# Side-chain choices in a nanobody against an acyl carrier protein dehydratase

The target is 3-hydroxymyristoyl/3-hydroxydecanoyl-(acyl carrier protein) dehydratase from Erwiniaceae.

Target sequence: MPGLSEELSHFVVSPPQLICHEGEPDNMRCCFIFTADFSGFHGHFPGNPVLPGIVQIMLARYTAAAGKRARLIGVRRCKFLHSIKPGDTVSVDVKPGRHTGEYQAAIACNHIPCTRIVFELEHTGAWQ

Starting nanobody (VHH), numbered sequentially rather than by an antibody scheme: EVQLVESGGGLVQAGGSLRLSCVASGISIKNGQLAWYRQPPGNERDWVATIVGDKTVYADSVKGRFTVSRDNAKNTLYLQMNSLEPEDTATYYCWDNRRKIWGQGTLVTVSS

All structures and effects on binding described here are computed, and none has been tested by experiment.

## The CDRs along the target backbone

The first candidate carries the binder substitutions Q33F in CDR1 and N97M in CDR3. It scores far below the starting design. Originally, Q33 hydrogen-bonds to the backbone of target V12, and N97 to that of target S9 and H10. F33 instead rests against target F11, V13 and T35, and M97 against target V12 and V13. Binder R98 and K100 also lose hydrogen bonds. The added hydrophobic contact apparently fails to repay these combined losses, and the starting design remains the running best.

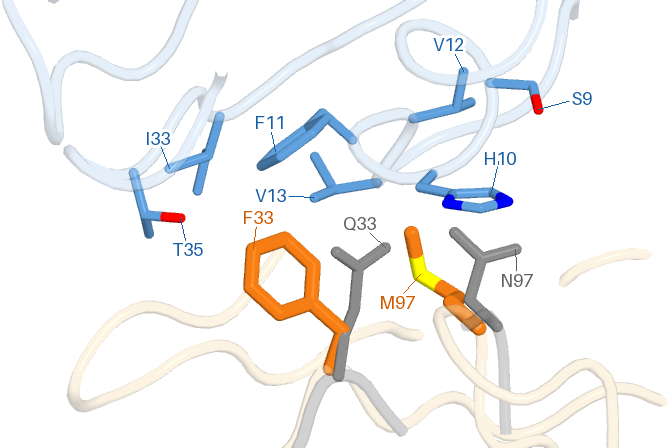
Q33F and N97M near target S9 to V13 and T35, with old side chains gray, new ones orange and target residues blue. Only one of the repeated predictions is pictured each time, with dashes for its possible hydrogen bonds; the text counts only contacts that most of the models share.

Next come T50D and V52T, both in CDR2, and computed binding goes down sharply. In the running best, T50 touches target V13 and hydrogen-bonds to its backbone, while V52 meets target I33. The candidate has no reliable pose, so its contacts are unknown. A charge and a hydroxyl may be costly beside these hydrophobic side chains.

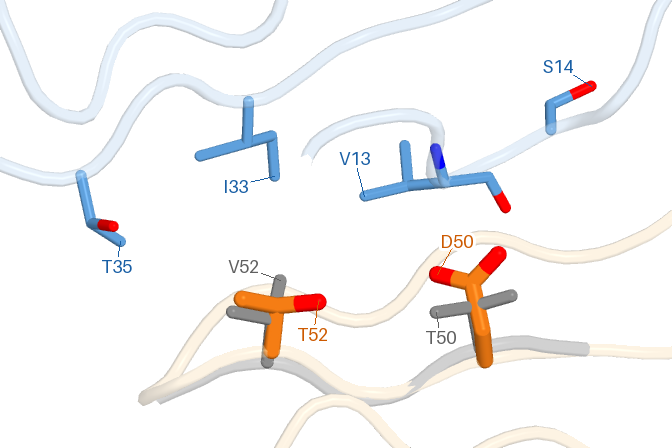
T50D and V52T laid onto the earlier design's pose, beside target V13, S14, I33 and T35.

Pairing V57K in CDR2 with R98I in CDR3 is predicted to destabilize the complex greatly. V57 normally leans on target V13. R98 contacts target H10 and F11, bonds to the H10 backbone and forms a salt bridge with target D37. The pair puts a charge at a hydrophobic contact and removes one from a polar contact, but without a dependable structure neither change can be singled out.

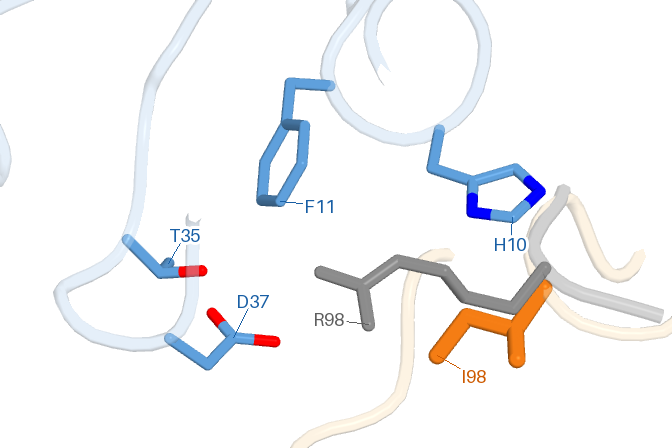
R98I laid onto the earlier design's pose, with target H10, F11, T35 and D37.

A candidate with T50L in CDR2 and K100R in CDR3 scores far below the running best. Leucine lacks the hydroxyl with which T50 can bond to the target V13 backbone. Arginine keeps the charge of K100, which bonds to target S9, but changes its shape. Either difference could matter, as the modeled placement is too uncertain to interpret.

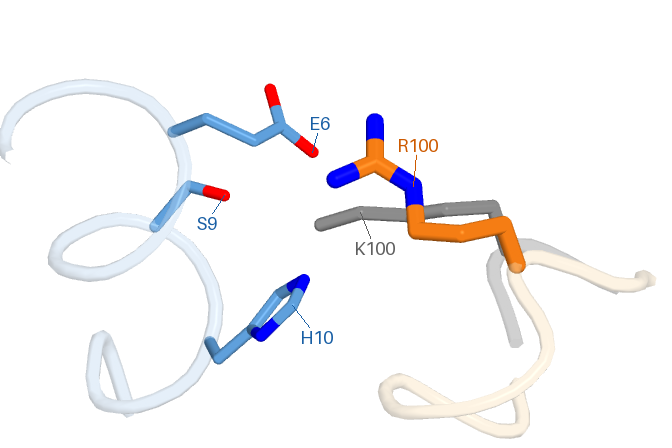
K100R laid onto the earlier design's pose, near target E6, S9 and H10.

With Q33N in CDR1 and V52I in CDR2, computed binding goes up. The shorter amide of N33 keeps the backbone bond to target V12 and adds one to target H10. I52, one carbon larger than valine, reaches target F11 and T35 as well as I33. These gains seem to outweigh losses in CDR3, where R98 gives up its bond to target H10 and its contact with F11, and K100 its bond to target S9. Both substitutions enter the running best, and their separate contributions are unknown.

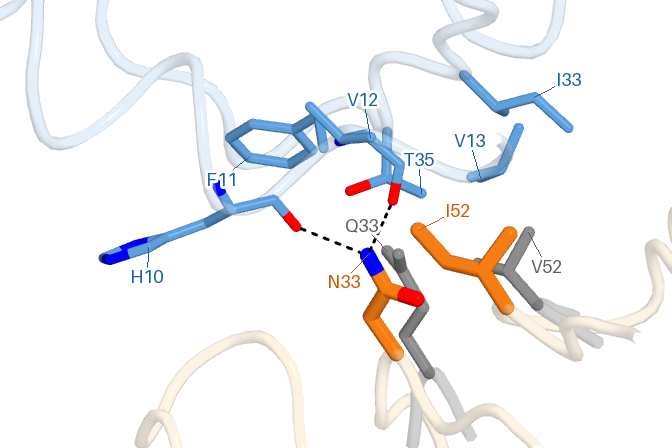
Q33N and V52I among target H10 to V13, I33 and T35.

N33Y in CDR1 is then combined with V57T in CDR2, and the pair is predicted to destabilize the complex severely. No trustworthy pose emerges. A tyrosine ring is unlikely to reproduce the bonds from N33 to the backbone of target H10 and V12, and threonine brings a hydroxyl to where V57 meets target V13.

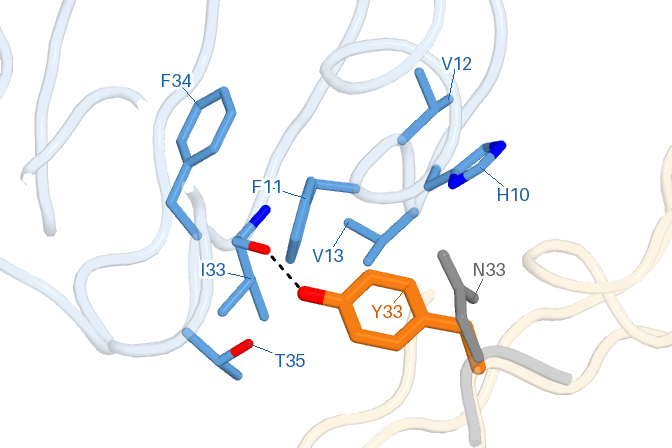
N33Y with target H10 to V13 and I33 to T35.

The single CDR3 substitution R98N leaves computed binding about level. Arginine's packing against target H10 and its salt bridge with target D37 give way to a hydrogen bond from the N98 backbone to H10. Either the salt bridge contributes little or the new bond compensates for it. The running best keeps R98.

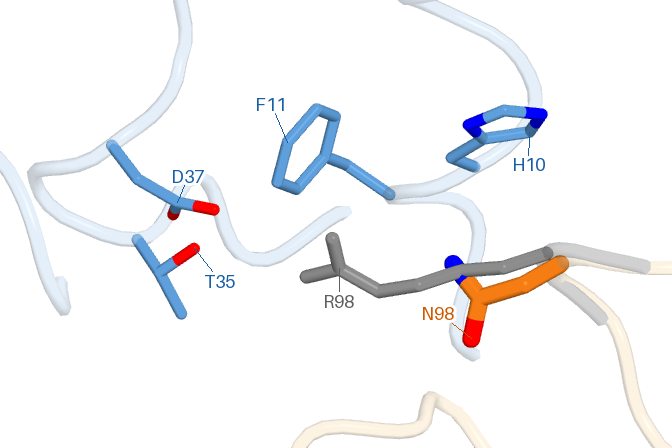
R98N beside target H10, F11, T35 and D37.

## Around target V13, I33 and the nearby helix

The next candidate carries N33L in CDR1 and I52V in CDR2, and it scores below the running best. L33 lies against target F11 and V13 but makes neither of asparagine's backbone bonds. V52 retains only target I33, losing F11 and T35, and binder V57 parts from target V13. Both the missing bonds and the reduced CDR2 packing plausibly contribute.

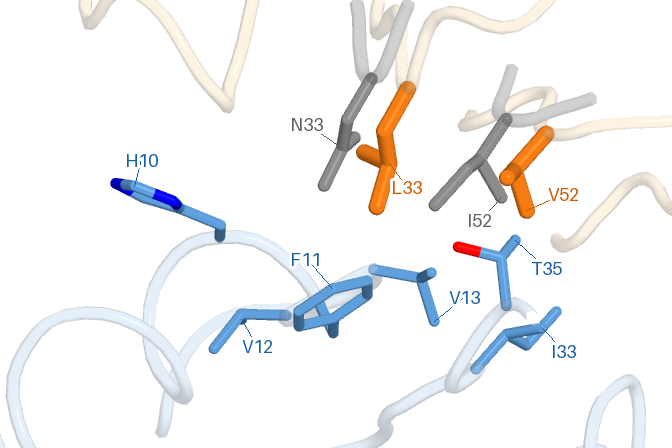
N33L and I52V with target H10 to V13, I33 and T35.

T50R, alone in CDR2, sends computed binding far down. Like threonine, arginine touches target V13 and bonds to its backbone, so the difference appears among its neighbors in the binder framework. W47 loses both its hydrogen bond and its packing with target V13, and Y37 loses a contact that it makes with target P15 in the running best. The long side chain probably crowds the framework away. A substitution can preserve its own contacts while disturbing those around it.

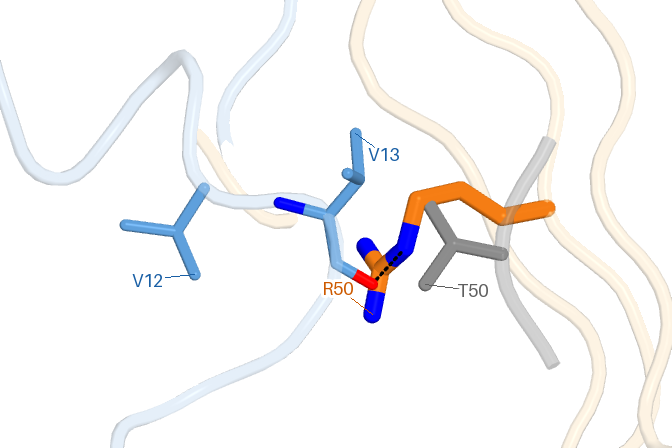
T50R next to target V12 and V13.

Together, the CDR2 substitutions T50W and I52T score far below the running best. The binder cannot be placed with confidence. Tryptophan may be too bulky for the space T50 occupies beside target V13, while threonine offers less hydrophobic surface than I52 does to target F11, I33 and T35.

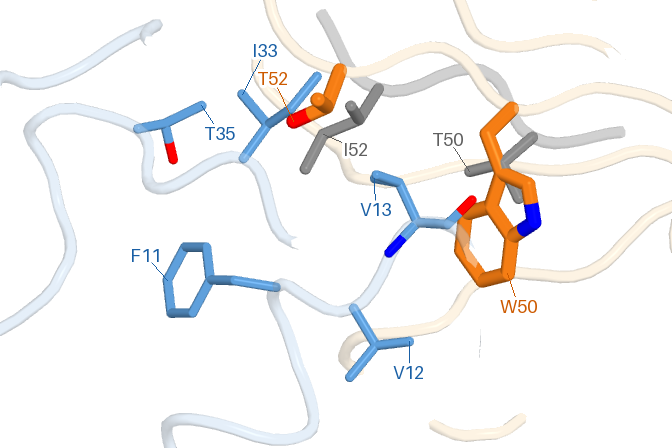
T50W and I52T near target F11, V12, V13, I33 and T35.

K55Q in CDR2 with N97I in CDR3 is predicted to destabilize the complex strongly. Q55 preserves lysine's contact with target I33 and its bond to the target G87 backbone. N97, which in the running best bonds to the backbone of target S9, H10 and V12, becomes an isoleucine that simply rests on H10. Binder N33 also loses its bond to target V12, and binder Y37 and I52 separate from target P15 and T35, respectively. The contacts point toward position 97, although this candidate does not isolate it.

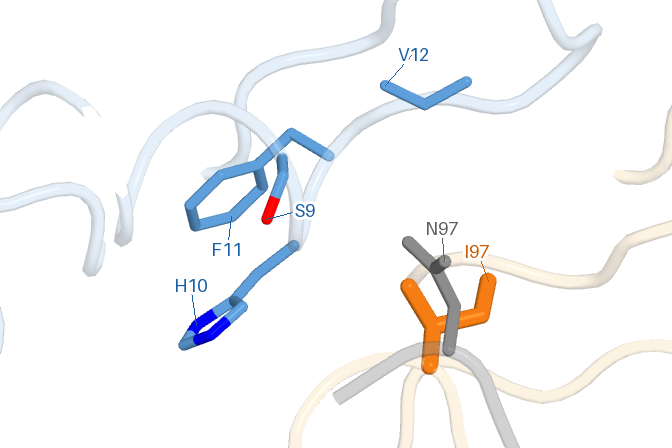
N97I alongside target S9, H10, F11 and V12.

When CDR2 receives I52W and K55M, computed binding goes down steeply. Both original residues touch target I33, and K55 also bonds to the target G87 backbone. Methionine's side chain cannot donate such a bond, and tryptophan may overfill the site. With no reliable pose, these explanations remain conjectures.

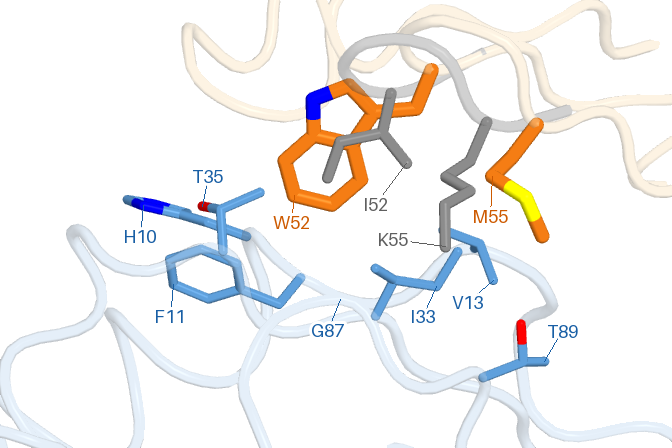
I52W and K55M with target F11, V13, I33, T35 and G87.

Another candidate combines N33R in CDR1 with I52V in CDR2. It scores far below the running best. R33 bonds to the backbone of target H10, F11 and I33 and lies against H10 and F11, but drops the bond to V12. V52 only grazes target V13 and T35. In CDR3, K100 regains its bond to target S9, while R98 stops packing against target H10. Plentiful hydrogen bonds do not ensure a better prediction, perhaps because confining arginine is costly and the packing at position 52 is largely gone.

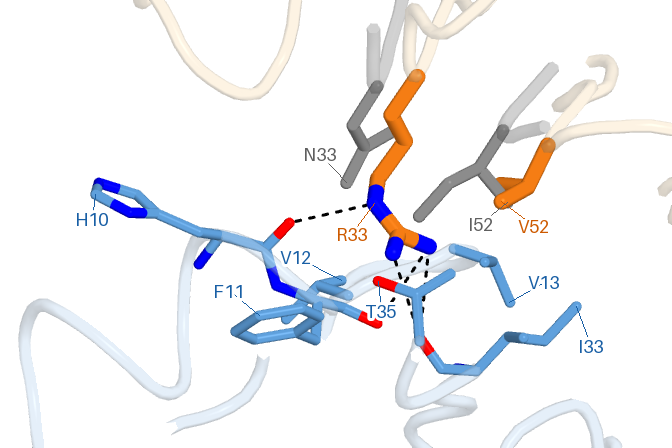
N33R and I52V amid target H10 to V13, I33 and T35.

At the same positions, N33V and I52Y are predicted to destabilize the complex by a wide margin. V33 forfeits the backbone bonds and scarcely reaches the target. Y52 keeps target I33 and T35 and trades F11 for V13. Binder W47 gains target Q17 and binder R98 a bond to target H10, but W47 loses its hold on target V13, and binder Y37 leaves target P15. These framework losses match those seen with T50R, suggesting a similar displacement.

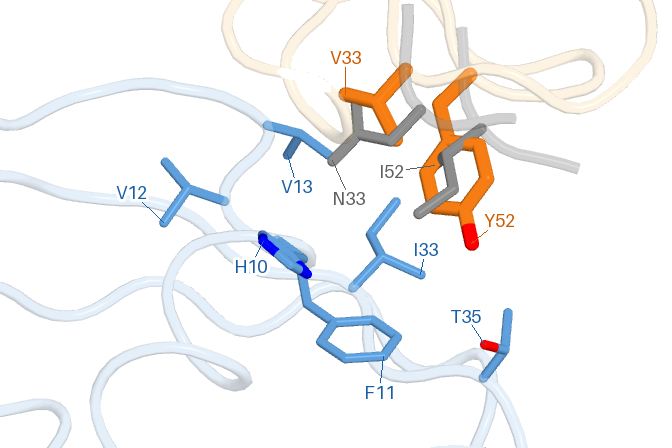
N33V and I52Y beside target H10 to V13, I33 and T35.

## From target S9 across to T35

K100L, a lone substitution in CDR3, scores far below the running best. K100 only brushes target S9, and L100 makes no consistent contact with the target. The contacts do not explain so large an effect, though lysine could matter through its charge or the shape of the loop.

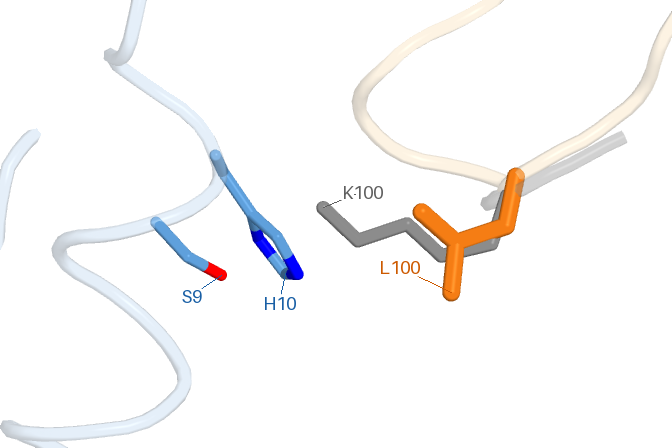
K100L near target S9 and H10.

With N33D in CDR1 and T50S in CDR2, computed binding goes down heavily, and the pose is uncertain. Both changes look conservative. However, aspartate is charged and lacks the amide NH₂ that N33 can offer to the backbone of target H10 and V12. Serine keeps the hydroxyl of T50 but lacks a methyl group that may help it fit against target V13.

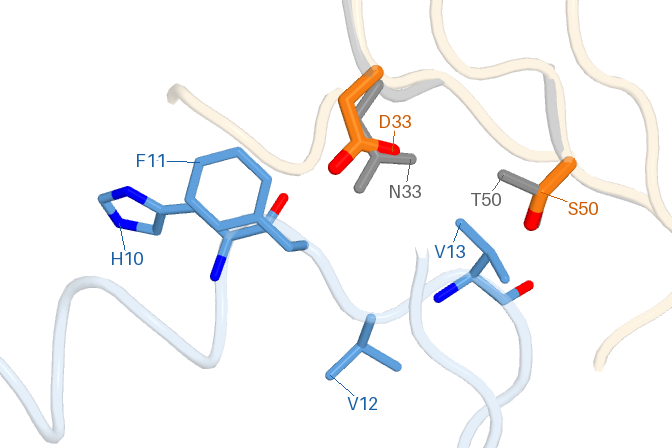
N33D and T50S laid onto the earlier design's pose, with target H10 to V13.

The CDR2 substitution G53E is predicted to stabilize the complex. Glycine has no persistent target contact, whereas glutamate lies against target T35. Its negative charge sits close to that of target D37, which would ordinarily be unfavorable. The added packing, or an effect on the loop's conformation, appears to outweigh any repulsion. E53 joins the running best.

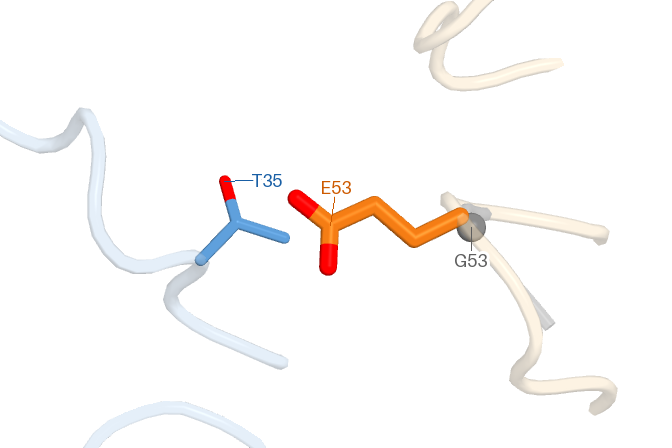
G53E beside target T35.

A candidate with N31G in CDR1 and N97T in CDR3 scores above the running best. Position 31 has no lasting target contact before or after. T97 rests against target H10, giving up asparagine's backbone bonds to target S9, H10 and V12. The contacts do not account for the gain, and glycine's flexibility or threonine's compact shape could each contribute. Those bonds are evidently dispensable here, so their loss alone may not explain the candidates containing N97M and N97I. Both substitutions are kept.

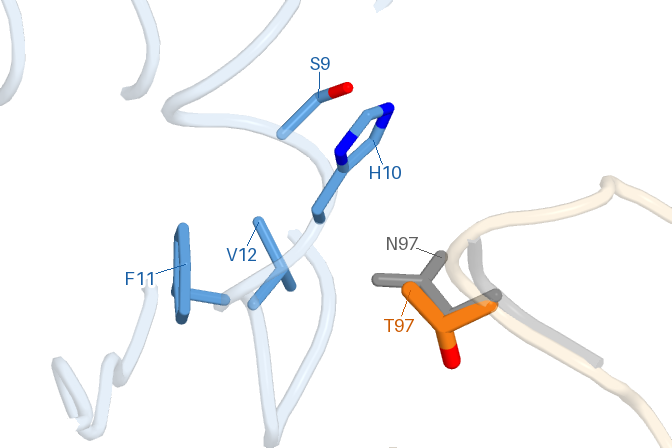
N97T with target S9, H10, F11 and V12.

## The interface as a whole

The best design overall carries N31G, Q33N, V52I, G53E and N97T. It scores far above the starting design, and its interface is predicted with confidence.

Final sequence: EVQLVESGGGLVQAGGSLRLSCVASGISIKGGNLAWYRQPPGNERDWVATIIEDKTVYADSVKGRFTVSRDNAKNTLYLQMNSLEPEDTATYYCWDTRRKIWGQGTLVTVSS

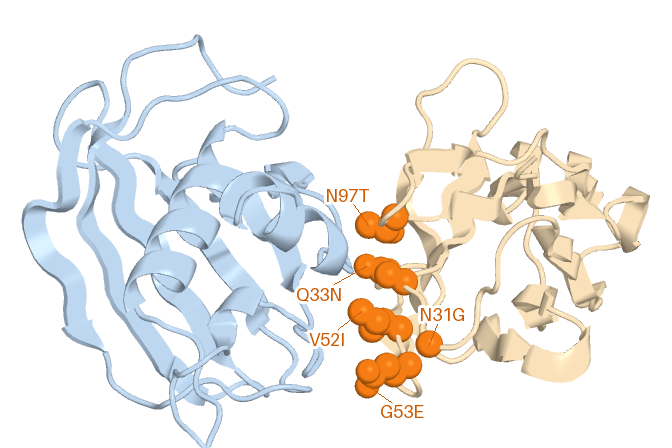
The whole final complex, with the target pale blue, the binder pale orange and the side chains that differ from the start as orange spheres.

The predictions favor a binder that hydrogen-bonds to the target backbone at H10, V12 and V13 while surrounding the V13 side chain. A short, neutral amide suits binder position 33, and threonine suits position 50. Binder W47 bonds to target V13 and covers V13 through P15, supported by binder V57 on V13 and binder Y37 on P15.

Toward target I33 and T35, the favored binder residues are a medium-sized hydrophobic isoleucine at 52 and glutamate at 53, with K55 retained against target I33 and G87. In CDR3, T97 and R98 rest on target H10. The evidence for T97 comes only in company with binder G31, and asparagine serves about as well as arginine at 98, whose salt bridge is absent from the final model.

The clearest things to avoid are arginine at binder position 50 and leucine in place of K100, since each alone greatly lowers computed binding. Paired substitutions also argue, less directly, against hydrophobic or charged residues at 33, other replacements of T50, smaller or aromatic residues at 52, and larger hydrophobic residues at 97. Overall, the predictions favor modest additions of contact that leave the framework seated against target V13 and P15.